# Reshaping a minibinder for a Flavobacterium DUF4907 protein

The starting design is a 92-residue minibinder that lays its fourth strand alongside a strand of its target, a DUF4907 domain-containing protein from Flavobacterium.

Target sequence: MFLFVSCNKAESFKVQSLKTNSGWGYTISKDDKIIIKQTVIPVISDNKSFKTEKEALSVGNLVLQKLKDDLSPTVTKKDLFLLAIKT

Starting binder: ESAIERVVKEFKKAVNKGKFSGDPLELILKDIAILVDLTINADGSYRADLTFYKLKNGKIESKEPVDRFETDSKDKDDLVDKFKFVVEKFFQ

In silico complex, binder last:
């Protein structure tokens, strides 16, 4: 019995840090193809990068987890506060 | 035709027309305005910057966006596919 159940169900999302001119961002890849680059902190008016690699990866991992849970990858100001992101 | 399909079609038209400078493309879906800034990276790849704003009574409620996404590709069709992915995930 097999069949198509075992086809590419191993869809793989990955997050990696991205060094920017003014700080840090992240990328999200799906099946080894980058689909999102995030060079600025979402949900703020300013075009600011994250100050540290750790902050960028914290937000990127949240987005990654939302995508894995089949949820909207939206980041809120509450998320930034809970992750202690300095804006 | 779903609302997402309509928005993707409008994005595809803008990409195919080569609108990679000038005023942002404004796409409206539900109570969200998606402002799309199409540019060309230094390496010649096509770039889309997406800014999502909440609407109230047809107007942007706050200058602070509810989200932003960035994507690029050397291929216009791939850029459209990435745009579609982001929009579908945002609105699910």

The binder's second helix covers a hydrophobic patch around target Phe13, Ile35 and Ile36, while the loop before its fourth strand meets target Val43, Ile44 and Lys77. All structures and binding effects here are computed, not measured. Each step alters the current lead, the best binder so far.

## 1. Phe85Met

Can methionine stand in for Phe85 on the binder's second helix?

Result: The change is predicted to be severely damaging. Phe85 rests against target Phe13, Lys30, Ile35 and Leu67, and a flexible chain may fill that space poorly. The variant cannot be placed reliably, so its contacts are unknown.

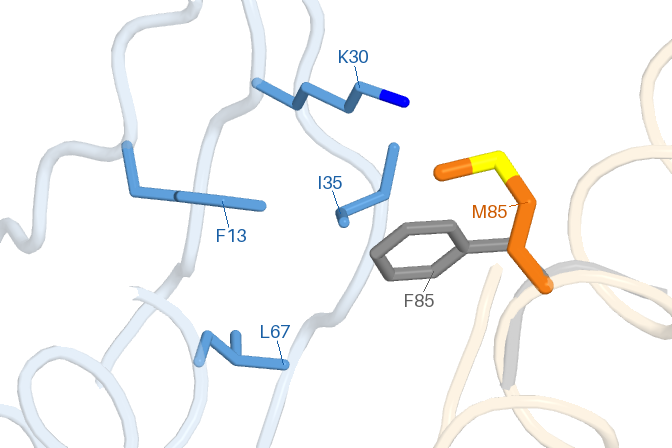
Phe85Met overlaid on the earlier pose, with the old side chain gray, the new orange, and target Phe13, Lys30, Ile35 and Leu67 blue. Each close-up shows one of several predicted models, with close polar atoms joined by dashes; the text counts only contacts that most of the models share.

## 2. Glu64Asp

What happens when the binder's loop residue Glu64 shortens to aspartate?

Result: This is predicted to strengthen binding, and the variant becomes the current lead. Asp64 keeps the salt bridge to target Lys77, packs against it, and adds hydrogen bonds to the backbone and side chain of target Ser45. The shorter acid seems better placed to serve both partners.

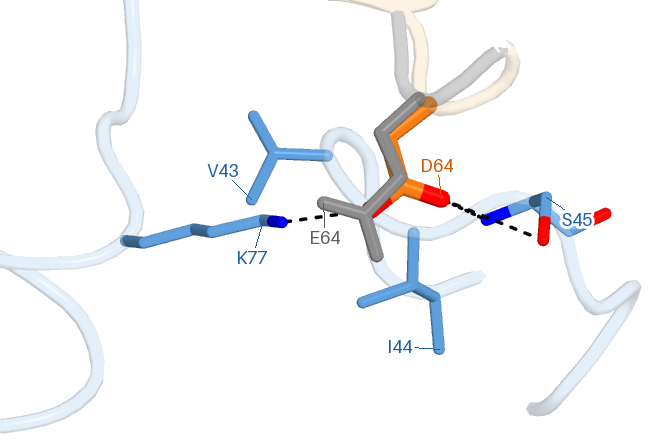
Glu64Asp beside target Ser45 and Lys77.

## 3. Asp67Gly and Arg68Leu

How does the binder's fourth strand fare with glycine at 67 and leucine at 68?

Result: Binding is predicted to weaken greatly, and no trustworthy pose emerges. In the current lead, Asp67 hydrogen-bonds to the backbone of target Val75, and Arg68 to the target loop from Ile44 to Asn47. Either loss, or glycine's flexibility, could be responsible.

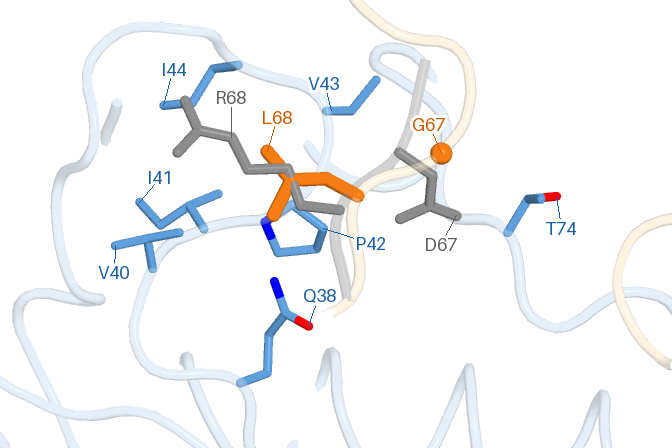
Asp67Gly and Arg68Leu near target Gln38, Val40, Ile44 and Thr74.

## 4. Asp67Met and Gln92Lys

What about methionine at strand position 67, together with lysine at the binder's C-terminus?

Result: The pair is predicted to be highly advantageous and joins the current lead. Lys92 trades glutamine's hydrogen bonds to the backbone of target Asp70 and Leu71 for a salt bridge with Asp70. Met67 gives up the bond to target Val75 and only grazes target Pro73 and Thr74. The new charge pairing may help, but neither change can take sole credit.

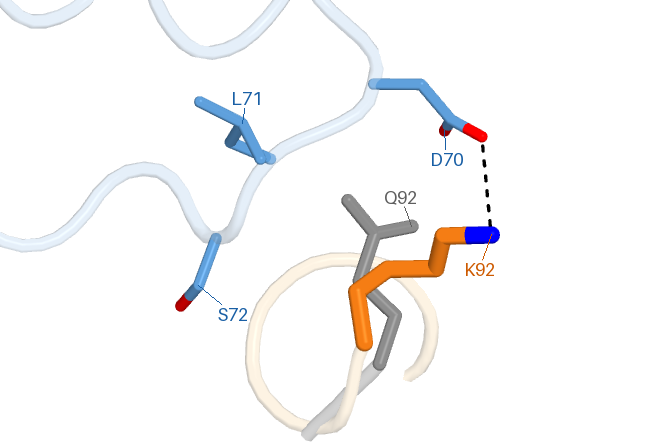
Gln92Lys beside target Asp70, Leu71 and Ser72.

## 5. Pro65Leu

Does leucine suit the binder's loop in place of Pro65?

Result: A large loss of binding is predicted. Both residues touch target Val43 and Ile44, but binder Asp64 now loses its hydrogen bonds to target Ser45. Proline's rigidity probably holds its neighbour in position.

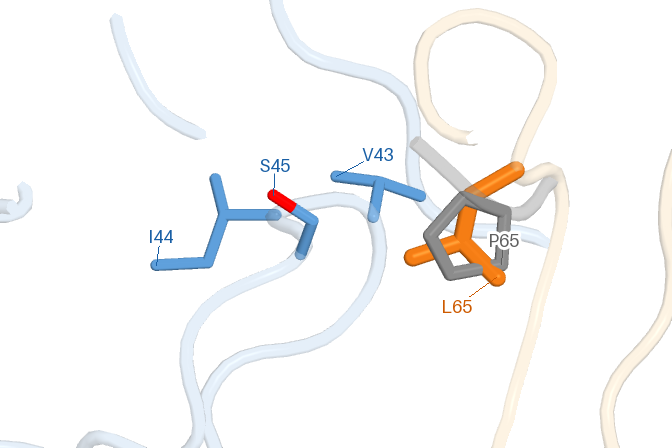
Pro65Leu beside target Val43, Ile44 and Ser45.

## 6. Arg68Leu

What does leucine at strand position 68 do alone?

Result: It is predicted to weaken binding sharply. The main-chain bond to target Gln38 and contact with target Pro42 survive. Leucine, however, cannot reproduce arginine's hydrogen bonds to target Asn47 and the backbone of Ile44, Ser45 and Asp46, which likely anchor this loop.

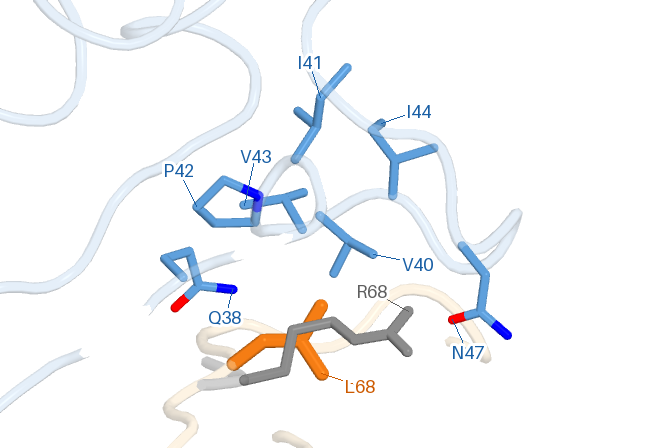
Arg68Leu among target Gln38, Pro42, Ile44 and Asn47.

## 7. Thr71Phe and Val86Tyr

How do aromatic rings fare at strand position 71 and helix position 86?

Result: Together they are predicted to be very damaging, leaving the binder's placement uncertain. Thr71 hydrogen-bonds to the backbone of target Ile35, and Val86 touches target Ile36. Either ring might crowd this region.

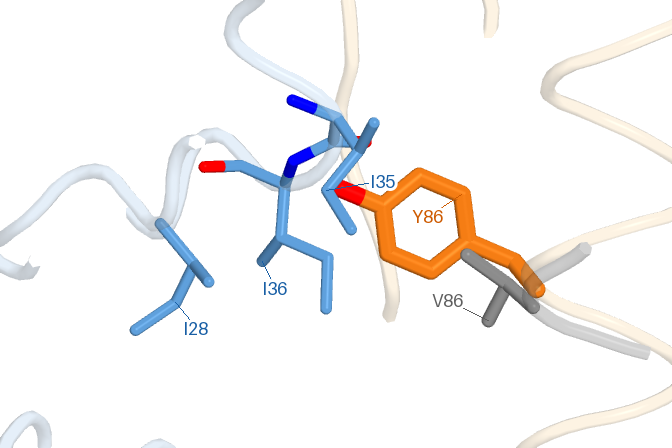
Val86Tyr overlaid on the earlier pose, near target Ile28, Ile35 and Ile36.

## 8. Asp64Gly

What if glycine replaces the binder's Asp64?

Result: Predicted binding is far weaker, with no dependable model of the complex. Glycine has no carboxylate to offer target Ser45 and Lys77, and it may also loosen the loop.

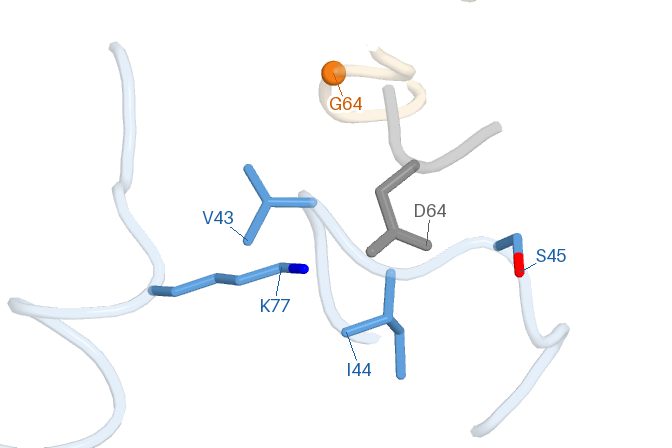
Asp64Gly overlaid on the earlier pose, near target Ser45 and Lys77.

## 9. Asp72Trp

Is tryptophan a useful replacement for Asp72 on the binder's strand?

Result: It is predicted to weaken binding. A salt bridge with target Lys37 gives way to packing against the same lysine. Either lost charge or added bulk could explain the cost.

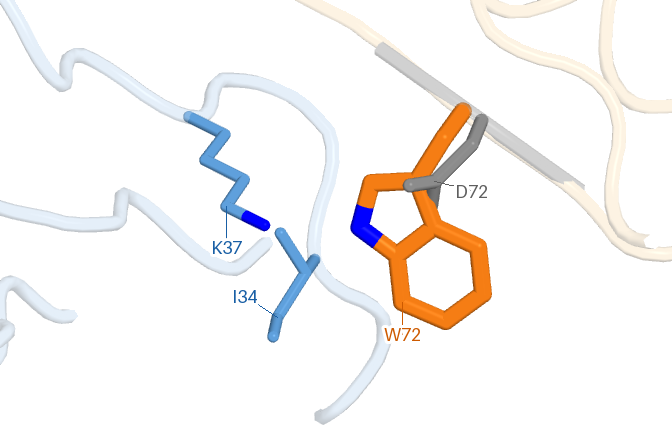
Asp72Trp beside target Ile34 and Lys37.

## 10. Asp64Trp

How does tryptophan do at loop position 64?

Result: Here it is predicted to be strongly damaging. The ring lies against target Ile44 and Ser45, but aspartate's hydrogen bonds and salt bridge vanish, and binder Arg68 also loses its bond to Ser45. Packing appears a poor substitute for these polar links.

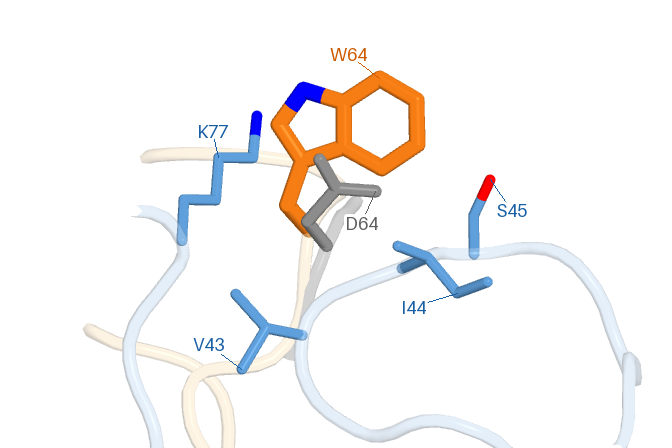
Asp64Trp beside target Ile44, Ser45 and Lys77.

## 11. Phe85Trp

Would a larger aromatic ring suit helix position 85?

Result: Binding is predicted to weaken substantially. Trp85 touches target Ile35 and Leu67 but loses phenylalanine's contacts with target Phe13 and Lys30, while binder Val86 parts from target Ile36. Taken with step 1, this suggests a site fitted to phenylalanine's shape.

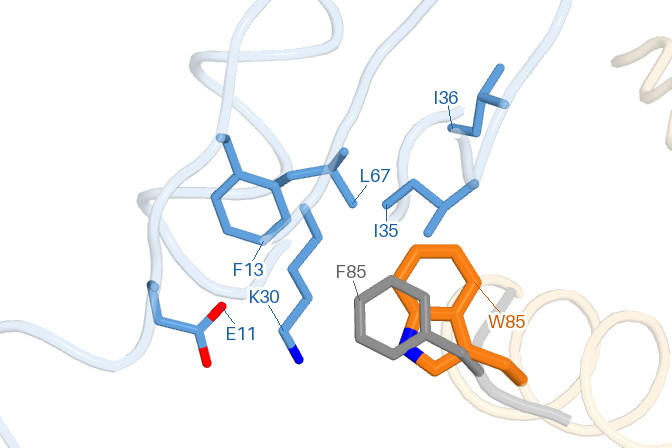
Phe85Trp among target Phe13, Lys30, Ile35 and Leu67.

## 12. Asp72Gln

What happens with neutral glutamine at strand position 72?

Result: The change is predicted to be tolerated, and the current lead stays. The salt bridge disappears, with Gln72 merely brushing target Ile34 and Lys37. Tryptophan's penalty here therefore probably reflects its bulk or hydrophobicity more than the missing charge.

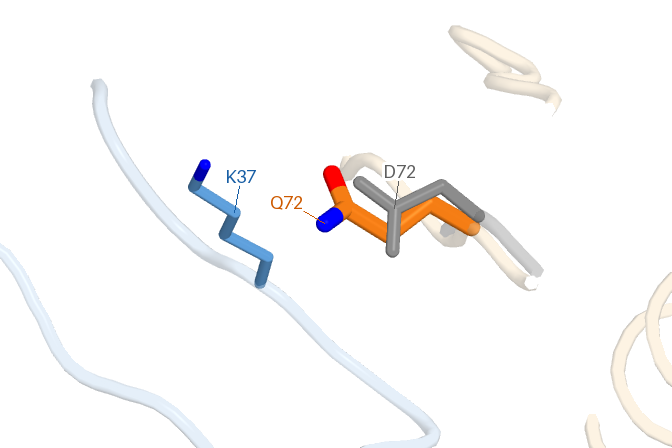
Asp72Gln beside target Lys37.

## 13. Pro65Ile

Can branched isoleucine take the place of the binder's Pro65?

Result: This is predicted to be damaging. Ile65 scarcely reaches proline's partners, target Val43 and Ile44, and binder Asp64 again lets go of target Ser45. The echo of step 5 supports a loop-shaping role for proline.

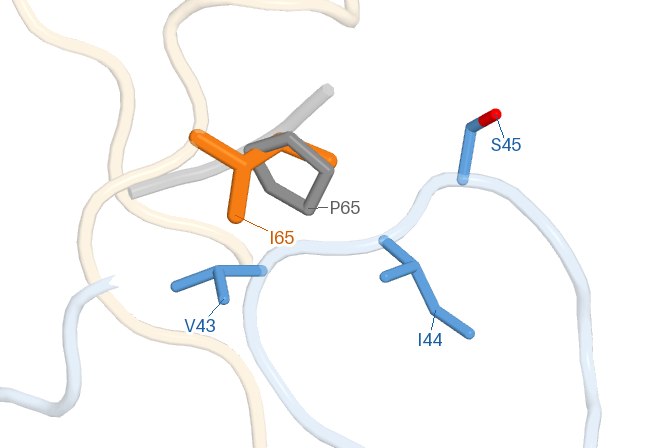
Pro65Ile beside target Val43, Ile44 and Ser45.

## 14. Asp64Trp and Lys92Met

What if tryptophan at 64 comes with methionine at the binder's C-terminus?

Result: The combination is predicted to weaken binding greatly. Trp64 leans on target Ile44 and Lys77, and Met92 on target Asp70, but neither retains a salt bridge. Step 10 suggests tryptophan alone could account for this, so methionine's share is unclear.

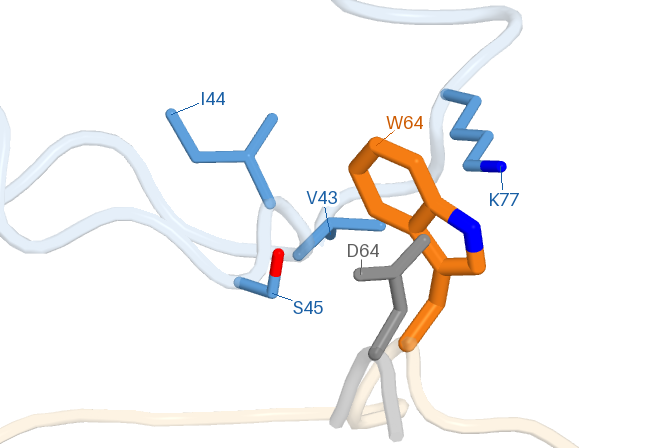
Asp64Trp near target Val43, Ile44 and Lys77.

## 15. Asp78Glu

Does the length of the acid matter at helix position 78?

Result: Glutamate is predicted to be tolerated, without displacing the current lead. Both acids form a salt bridge with target Lys33, whose flexible side chain presumably accommodates either.

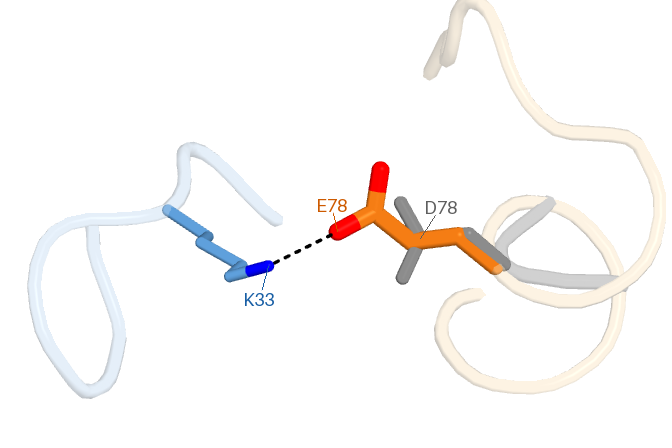
Asp78Glu beside target Lys33.

## 16. Val66Leu

What follows from enlarging the binder's strand residue Val66 to leucine?

Result: Predicted binding is about the same, and valine stays. Either residue only skims target Val43 and Val75. Binder Met67 gains contact with target Pro42, Thr74 and Val75, to no evident benefit.

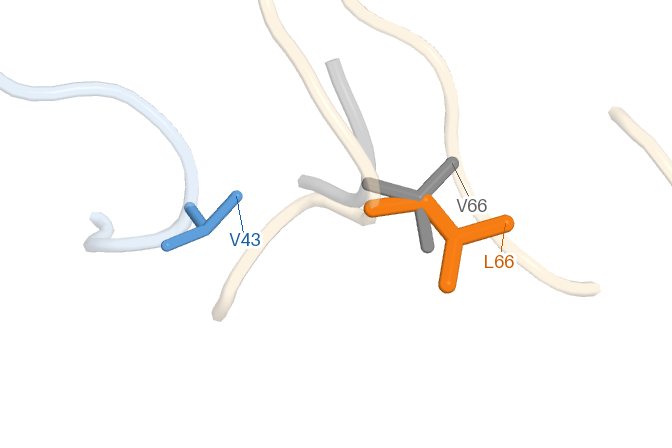
Val66Leu beside target Val43.

## 17. Asp64Met and Lys89Gln

How does the binder fare with methionine at loop position 64 and glutamine at helix position 89?

Result: The pair is predicted to be highly damaging. Met64 touches target Ile44 instead of bonding to Ser45 and Lys77. Gln89 still rests on target Leu67 and Pro73 but lacks lysine's salt bridge to target Asp70. Their contributions cannot be separated.

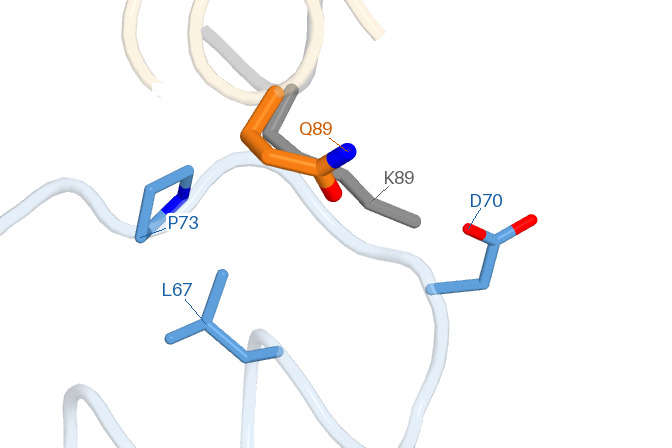
Lys89Gln among target Leu67, Asp70 and Pro73.

## 18. Lys82Gln

Can glutamine do the job of Lys82 on the binder's helix?

Result: It is predicted to weaken binding severely. Lys82 hydrogen-bonds to the backbone of target Ile34 and lies along target Ile35, whereas glutamine hardly meets either. Binder Thr71, Phe85 and Val86 also lose contacts, suggesting that lysine's reach helps seat this region.

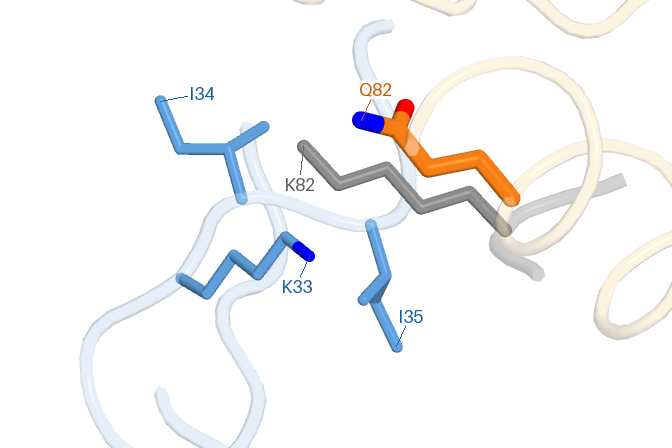
Lys82Gln beside target Lys33, Ile34 and Ile35.

## 19. Phe69Leu and Lys92Ala

What happens when the binder's Phe69 shrinks to leucine and its Lys92 to alanine?

Result: The pair is predicted to be tolerated but is not carried forward. Leu69 preserves the contact with target Ile36, while Ala92 loses the salt bridge to target Asp70. That bridge may be dispensable, though a new hydrogen bond from binder Lys63 to target Ser45 could compensate. The contacts thus leave the gain in step 4 unresolved.

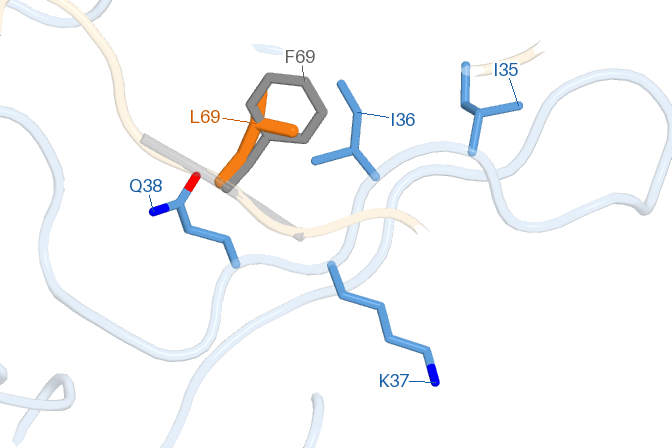
Phe69Leu beside target Ile35, Ile36, Lys37 and Gln38.

## What this target wants

The best design is the one from step 4, carrying Glu64Asp, Asp67Met and Gln92Lys. It is predicted to bind far more strongly than the start, with a confidently modelled interface.

Final binder: ESAIERVVKEFKKAVNKGKFSGDPLELILKDIAILVDLTINADGSYRADLTFYKLKNGKIESKDPVMRFETDSKDKDDLVDKFKFVVEKFFK

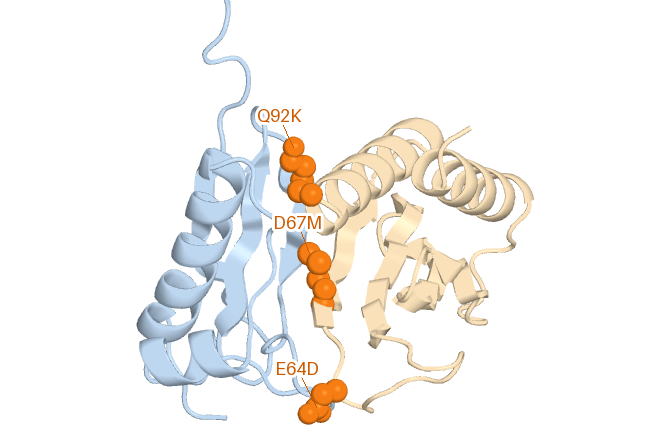
The final complex, with the target pale blue, the binder pale orange and the changed side chains as orange spheres.

The predictions favor a binder that pairs with the target's strand and grips the following loop through polar side chains. Binder position 64 does best with a short acid spanning target Ser45 and Lys77, supported by proline at 65. Position 68 favors arginine, whose hydrogen bonds reach target Ile44 through Asn47.

On the binder's helix, they favor phenylalanine at 85 and a long lysine at 82. Met67 and Lys92 are favored as a pair, and Lys89 is reasonable to keep, although its role is not isolated. Binder positions 66, 72 and 78, and probably 69, accept modest substitutions.

The predictions argue against glycine or hydrophobic residues at 64, branched aliphatic residues at 65, leucine at 68, glutamine at 82, methionine at 85, tryptophan at 72 or 85, and paired aromatics at 71 and 86.